# A nanobody against a DUF4440 domain-containing protein

The site on this DUF4440 domain-containing protein, from Pseudomonadota, mixes aromatic and aliphatic side chains with glutamates and arginines. A binder has to cover the nonpolar surface without burying a charge and leaving it unpartnered.

Target sequence: MPRHRDVIPAMSLSPLEIDELTRLEEAMWSEASRYDAAFQERRFADDFFEFGRSGRTYARAQAILPESAREVIRARLPLDALAFRRLDTHTIQVTYNSHVEYEGVVEHARRSSLWTWTEGAWVMRFHQGTPYEP

Starting nanobody: QVQLQESGGGLVQAGGSLRLSCAASGTISGSYRSGWYRQAPGKEREFVATITGGGRANYADSVKGRFTISRDNAKNTVYLQMNSLKPEDTAVYYCAVKEGPDSPYALRTGYWGQGTQVTVSS

Structure prediction before any mutation:
Amino acid sequence: MPRHRDVIPAMSLSPLEIDELTRLEEAMWSEASRYDAAFQERRFADDFFEFGRSGRTYARAQAILPESAREVIRARLPLDALAFRRLDTHTIQVTYNSHVEYEGVVEHARRSSLWTWTEGAWVMRFHQGTPYEP
Amino acid sequence: QVQLQESGGGLVQAGGSLRLSCAASGTISGSYRSGWYRQAPGKEREFVATITGGGRANYADSVKGRFTISRDNAKNTVYLQMNSLKPEDTAVYYCAVKEGPDSPYALRTGYWGQGTQVTVSS
Repeated sequence: MPRHRDVIPAMSLSPLEIDELTRLEEAMWSEASRYDAAFQERRFADDFFEFGRSGRTYARAQAILPESAREVIRARLPLDALAFRRLDTHTIQVTYNSHVEYEGVVEHARRSSLWTWTEGAWVMRFHQGTPYEP
Repeated sequence: QVQLQESGGGLVQAGGSLRLSCAASGTISGSYRSGWYRQAPGKEREFVATITGGGRANYADSVKGRFTISRDNAKNTVYLQMNSLKPEDTAVYYCAVKEGPDSPYALRTGYWGQGTQVTVSS
């Protein structure tokens, strides 16, 4: 029999998925969430890693910050140019620009996060920042 | 790895001046910032001044106009010129070479010196 090729329709994003991923991405930039270990443990995939704005790599254990690491970081919210792209049934890419003030200096980066639907929850699997000048 | 050594601290009368130096050993990435921080007895360590690889300086409000941060790339050294010193400037001053925030999730990486005492008497 000849091989049948199906046209796969573009997968849409539900308003609920957009709302939830917006909330989760913005919560990750919140000072309260950065030092809430229970929240962070629920949000990072077991194999999470990231490439930081500097080009450094960070594993999951480095992303879950203890209270003793508390620093003042002021991210502009809502996130600029927040956008979503479904990559497959269980994977959504979130992109945006970050504007972060730290010790009197504003730093900018293009950001990309990969979220996967895993065991009934969205978890972040990968994050990357790339510096830019606006 | 980078090792930092501060010098130039001491006892000075109010209104006086001191120049702190921070000599670095090892290679410092261009993405790092050099800075000065201070800690008075019983207080948390606070930001004083930073300078980027490109030479842009930032200061805490409490020291603006009195303190100047600068660097000498040939000597791999960062300076803090402290003028019009006040008793409230009394603290241990620390040099640090630190990255800015990489992401909301990343532990900030940096190197710290051992500190130099500055005491401003009235």

All structures and binding effects here are computed, not measured, and may be mistaken. Numbering runs sequentially along each chain and follows no antibody scheme. Every replacement is in the binder, and each candidate is built on and compared with the reference, meaning the best design so far. The first reference is the starting nanobody, which cannot be placed on the target with confidence.

## CDR3 and the surface around target F44

Candidate Y105->H. Predicted outcome: a large gain of affinity. The binder now takes a defined pose, with its CDR3 residue H105 lying against target M28, F44, A63 and H127 and hydrogen bonding to target E50. Imidazole is smaller than the tyrosine ring and carries its polar atoms within the ring, which plausibly suits a nonpolar pocket that includes a carboxylate. This candidate becomes the reference.

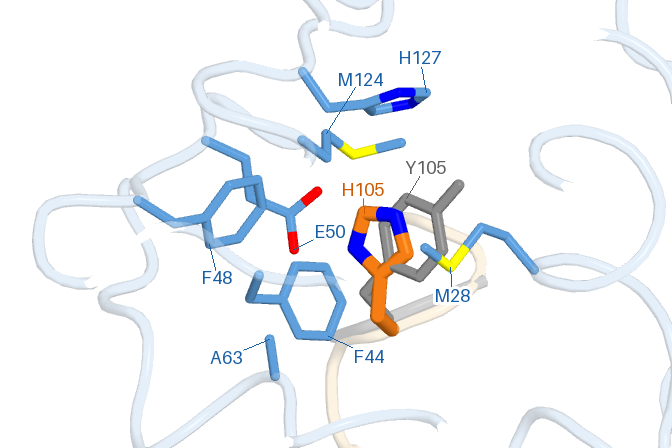
Y105->H among target M28, F44, E50, A63 and H127, with the old side chain gray, the new one orange and target residues blue. In every panel, a dashed line is a polar contact in that particular model; the text counts only contacts that most of the models share.

After H105->F/A106->V, the binder is predicted to show a large loss in affinity relative to the reference. No reliable pose remains. Phenylalanine cannot make the histidine's hydrogen bond to target E50, and valine adds a branch where binder A106 rests on target Y58. Either could be responsible.

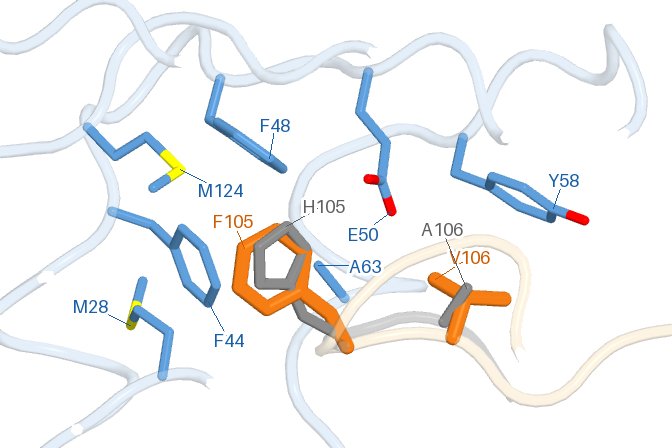
H105->F/A106->V with target M28, F44, E50 and Y58.

If we introduce P101->F/H105->F, what we expect to see is looser binding. The pose shifts. Binder F101 keeps the proline's contacts with target I73 and Y102 and adds W29 and V100. Binder F105 reaches target F48 and M124 as well, but only presses against E50 where histidine forms a hydrogen bond. The extra packing may not repay that loss, although the two replacements cannot be separated here.

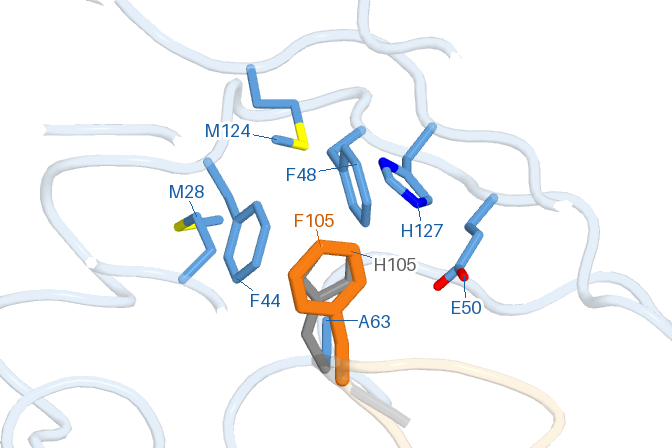
H105->F with target M28, F44, F48, E50 and M124.

## CDR1, CDR2 and the flanks of CDR3

Candidate G30->T/P101->Y. Predicted outcome: a loss of affinity. In CDR1, the glycine grazes target R53, Y102 and E107, whereas threonine makes no lasting contact, and neighboring binder S31 loses its backbone hydrogen bonds to target Y102 and E107. Binder Y101 covers target I73, V100 and Y102 and hydrogen bonds to E71 and the V72 backbone. With both gains and losses, the contacts do not settle the cause.

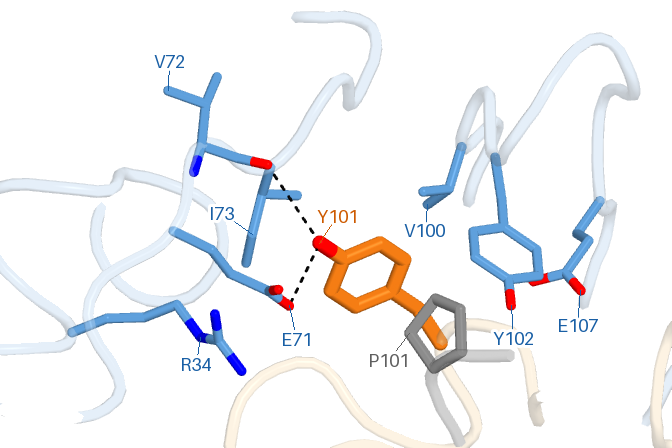
P101->Y with target E71, V72, I73, V100 and Y102.

After S29->D/A106->M, the model gives the binder a large loss in affinity against the reference. The pose becomes uncertain. Binder S29 only brushes target R53, S54 and R56, while A106 sits directly on target Y58. This second enlargement of position 106 suggests that room is limited there, but neither enlargement is made alone.

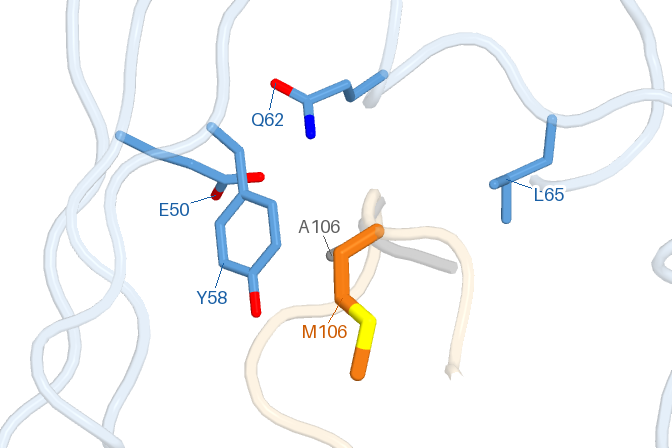
A106->M with target E50, Y58, Q62 and L65.

If we introduce T27->I/G53->A, the prediction is essentially steady binding. Binder position 27 stays clear of the target with either side chain. In CDR2, A53 turns a glancing contact into packing on target V105 and a backbone hydrogen bond to target E103, while binder S31 loses its own contact with V105. These small changes may offset each other, and the reference is kept.

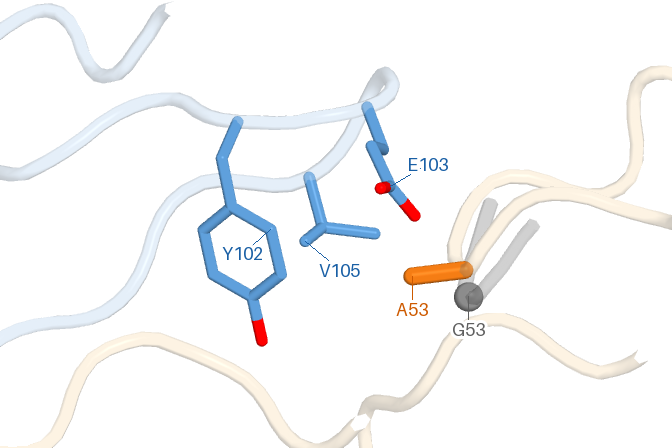
G53->A with target Y102, E103 and V105.

## The polar contacts of CDR3

Candidate D102->Y/S103->A. Predicted outcome: a large loss of affinity. In the reference, binder D102 hydrogen bonds to the backbone of target R53 and S54 and to the side chains of S54 and Y58, and forms a salt bridge with R56. Binder S103 hydrogen bonds to target E50. The replacements remove both the carboxylate and the serine hydroxyl, which probably explains why no dependable pose is found.

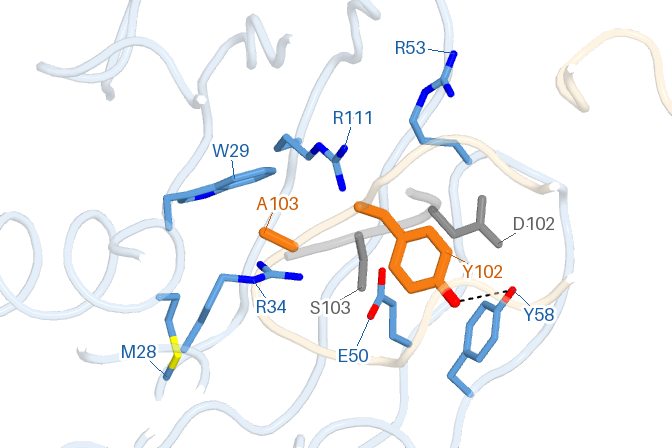
D102->Y/S103->A with target E50, R53, Y58 and R111.

After G54->S/H105->N, the binder is expected to fall far below the reference in affinity. The pose moves, and binder S54 loses the glycine's light touch on target E103, G104 and V105. Binder N105 still meets target F44 and A63, but gives up M28, H127 and the hydrogen bond to E50. Polarity alone seems insufficient at 105, though the CDR2 replacement may share the cost.

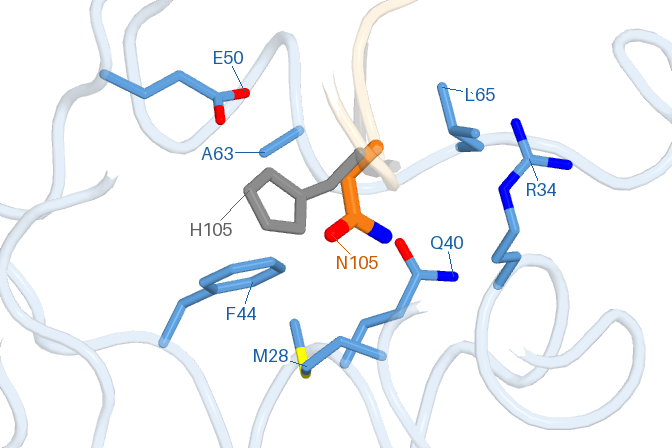
H105->N with target M28, F44, E50 and A63.

If we introduce D102->F/R108->K, we expect much looser binding. The binder no longer settles into a credible pose. Phenylalanine can make none of the aspartate's side-chain hydrogen bonds. Lysine keeps the charge at 108 but lacks the broad guanidinium of arginine, which in the reference pairs with target E71 and E103 while the side chain lies against I73 and Y102. Both changes could contribute.

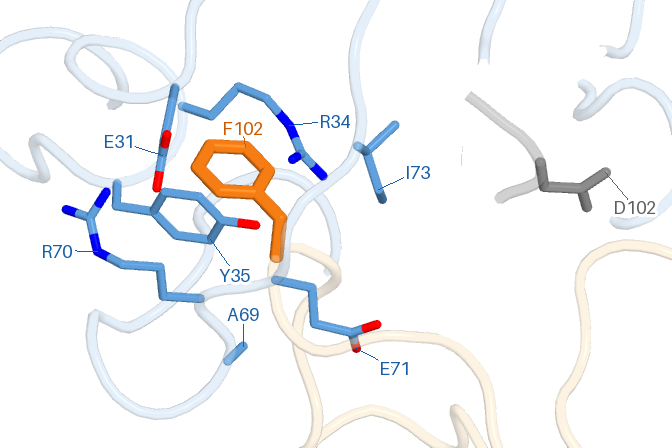
D102->F, laid onto the reference pose, with target R34, Y35, E71 and I73.

## The surfaces on either side of target W29

Candidate G100->N/P101->F. Predicted outcome: a gain of affinity. Binder N100 only skims target Y102 and E107. Binder F101 spreads across target W29, I73, V100 and Y102, where proline reaches just I73 and Y102. Framework residues Y37 and F47 also engage target E103, while binder S31 lets go of the target. Fuller coverage of the hydrophobic patch is the likeliest explanation, although F101 is not tested alone. Both replacements enter the reference.

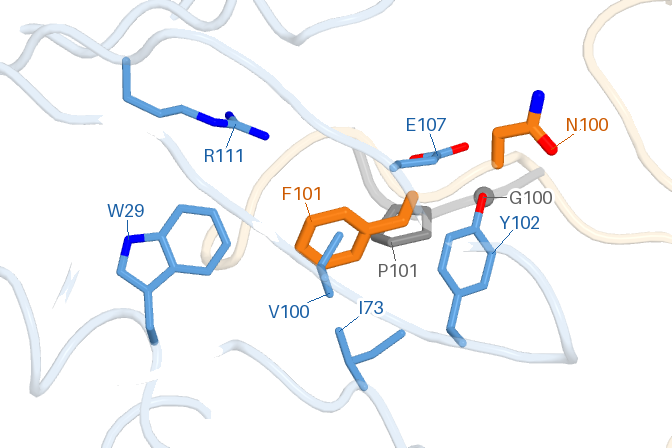
G100->N/P101->F with target W29, I73, V100 and Y102.

After H105->F alone, the binder is predicted to show a loss in affinity relative to the new reference. The phenyl ring again adds target F48 and M124 to its neighbors and lies against E50 without a hydrogen bond, and binder P104 loses contact with target M28. This isolates the preference for histidine: partnering the carboxylate appears to be worth more than wider nonpolar contact.

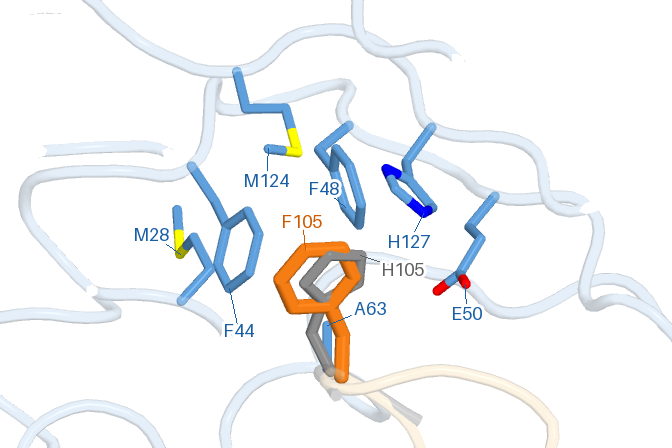
H105->F with target F44, F48, E50, M124 and H127.

If we introduce H105->Y/R108->L, what the model shows is much looser binding. Binder Y105 touches target M28, F44 and A63 but loses H127, and its hydroxyl does not take over the bond to E50. Binder L108 still packs against target E71 and Y102, and adds I73, but cannot form the salt bridges to E71 and E103. Binder K98 also loses its bridge to E71. Leaving these acids with fewer partners is a plausible cause.

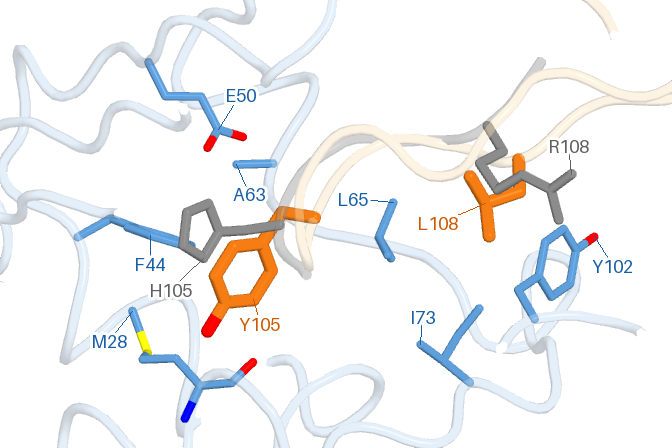
H105->Y/R108->L with target M28, F44, E50, I73 and Y102.

## Target R56 and the tip of CDR3

Candidate S29->D. Predicted outcome: no appreciable change in affinity. The serine has no persistent contact in this reference, and the aspartate gains a salt bridge with target R56. An ion pair at the edge of an interface often barely repays the water it displaces, which may apply here. The result also points to A106->M as the costly half of the earlier pair, though on a different background. The reference stays.

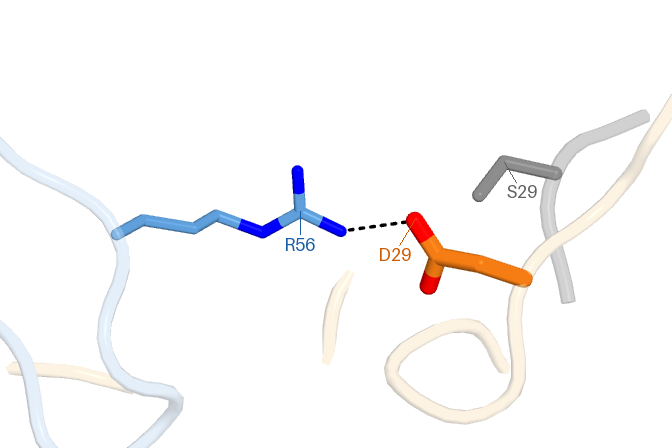
S29->D with target R56.

After F101->W/P104->Y, the binder is expected to show a large loss in affinity relative to the reference. Binder W101 covers the same four target residues as phenylalanine. Binder Y104 keeps the proline's contacts with target M28 and W29 and adds H127 and several hydrogen bonds. However, binder H105 loses target H127 and its bond to E50, and binder D102 loses its backbone bond to target R111. The larger rings may displace their neighbors in the loop.

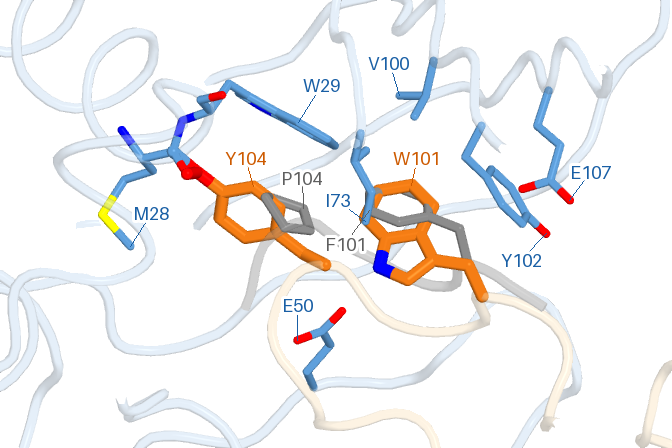
F101->W/P104->Y with target M28, W29, E50, I73 and Y102.

If we introduce D102->W/A106->S, the prediction is far looser binding. No convincing pose survives. A bulky indole replaces the carboxylate that hydrogen bonds to target R53, S54 and Y58, and serine puts a hydroxyl where alanine's methyl meets Y58. All three aromatics tried at 102 coincide with loss of the pose, though each comes with a second replacement.

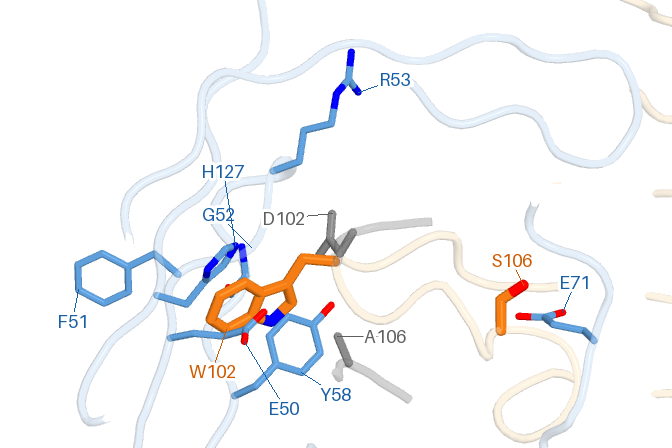
D102->W/A106->S, laid onto the reference pose, with target G52, R53, R56 and Y58.

## Around target E71, L65 and Y58

Candidate K98->R/L107->A. Predicted outcome: a gain of affinity. Binder R98 bridges target E71 and E103, just as the lysine does. Binder A107 gives up the leucine's packing on target L65 and its backbone bond to Q62, and only grazes L65 and A69. Meanwhile, binder H105 adds packing on target E50 and M124. The direct contacts do not explain the gain, but arginine may pair better with the acids, or the smaller side chain may let H105 seat more deeply. Both replacements are carried forward.

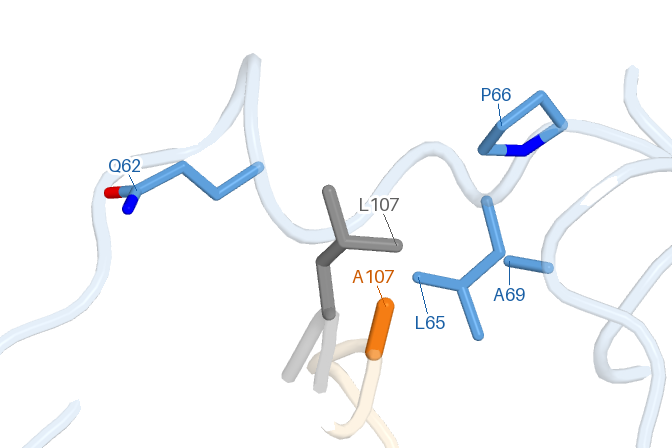
L107->A with target Q62, L65, P66 and A69.

After D102->L, the binder is predicted to lose affinity relative to the reference. Leucine keeps the backbone-to-backbone hydrogen bond with target R53 and still touches S54 and Y58, but the side-chain hydrogen bonds and the salt bridge to R56 disappear. Since leucine is branched like aspartate and not much larger, this single replacement suggests that the carboxylate itself matters.

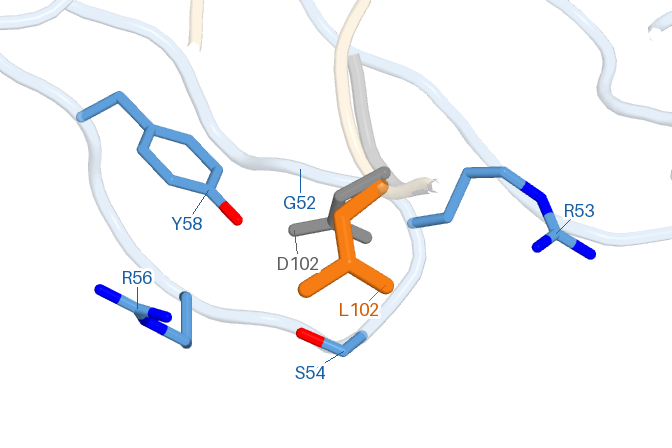
D102->L with target G52, R53, S54, R56 and Y58.

## The overall interface

The best design carries K98->R/G100->N/P101->F/Y105->H/L107->A, all in CDR3. It is predicted to bind far better than the starting nanobody, and its modelled interface is of moderate confidence.

Final sequence: QVQLQESGGGLVQAGGSLRLSCAASGTISGSYRSGWYRQAPGKEREFVATITGGGRANYADSVKGRFTISRDNAKNTVYLQMNSLKPEDTAVYYCAVRENFDSPHAARTGYWGQGTQVTVSS

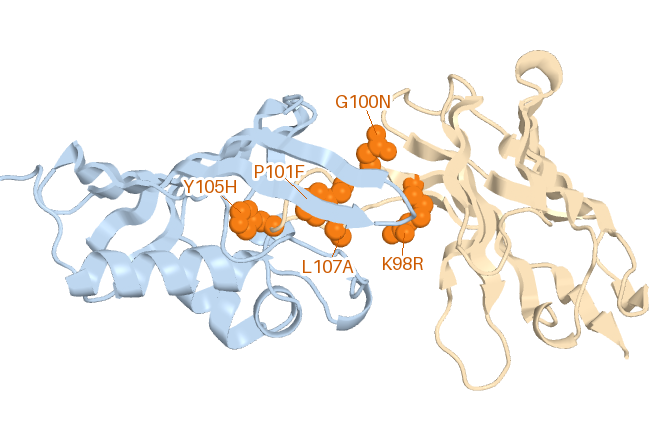
The whole complex, with the target pale blue, the binder pale orange and side chains that differ from the start as orange spheres.

The predictions favor a CDR3 that combines close packing with polar partners for the target's charges. Single replacements give the firmest evidence: binder position 105 prefers histidine, which fits among target M28, F44, A63 and H127 while bonding to E50, and position 102 prefers aspartate, facing target R53, S54, R56 and Y58.

Paired replacements give weaker support for phenylalanine at binder 101, over target W29, I73, V100 and Y102, and for arginines at binder 98 and 108, facing target E71 and E103. They also favor keeping binder S103, P104 and A106, and show that alanine can be accommodated at 107. The CDR1 and CDR2 replacements tried bring no predicted benefit.

The changes to avoid are nonpolar or aromatic side chains at binder 102, phenylalanine or tyrosine at 105 and, less certainly, added bulk at 104 or 106 and loss of the arginine at 108. In these models, extra contact does not compensate when it comes with the loss of the hydrogen bond to target E50.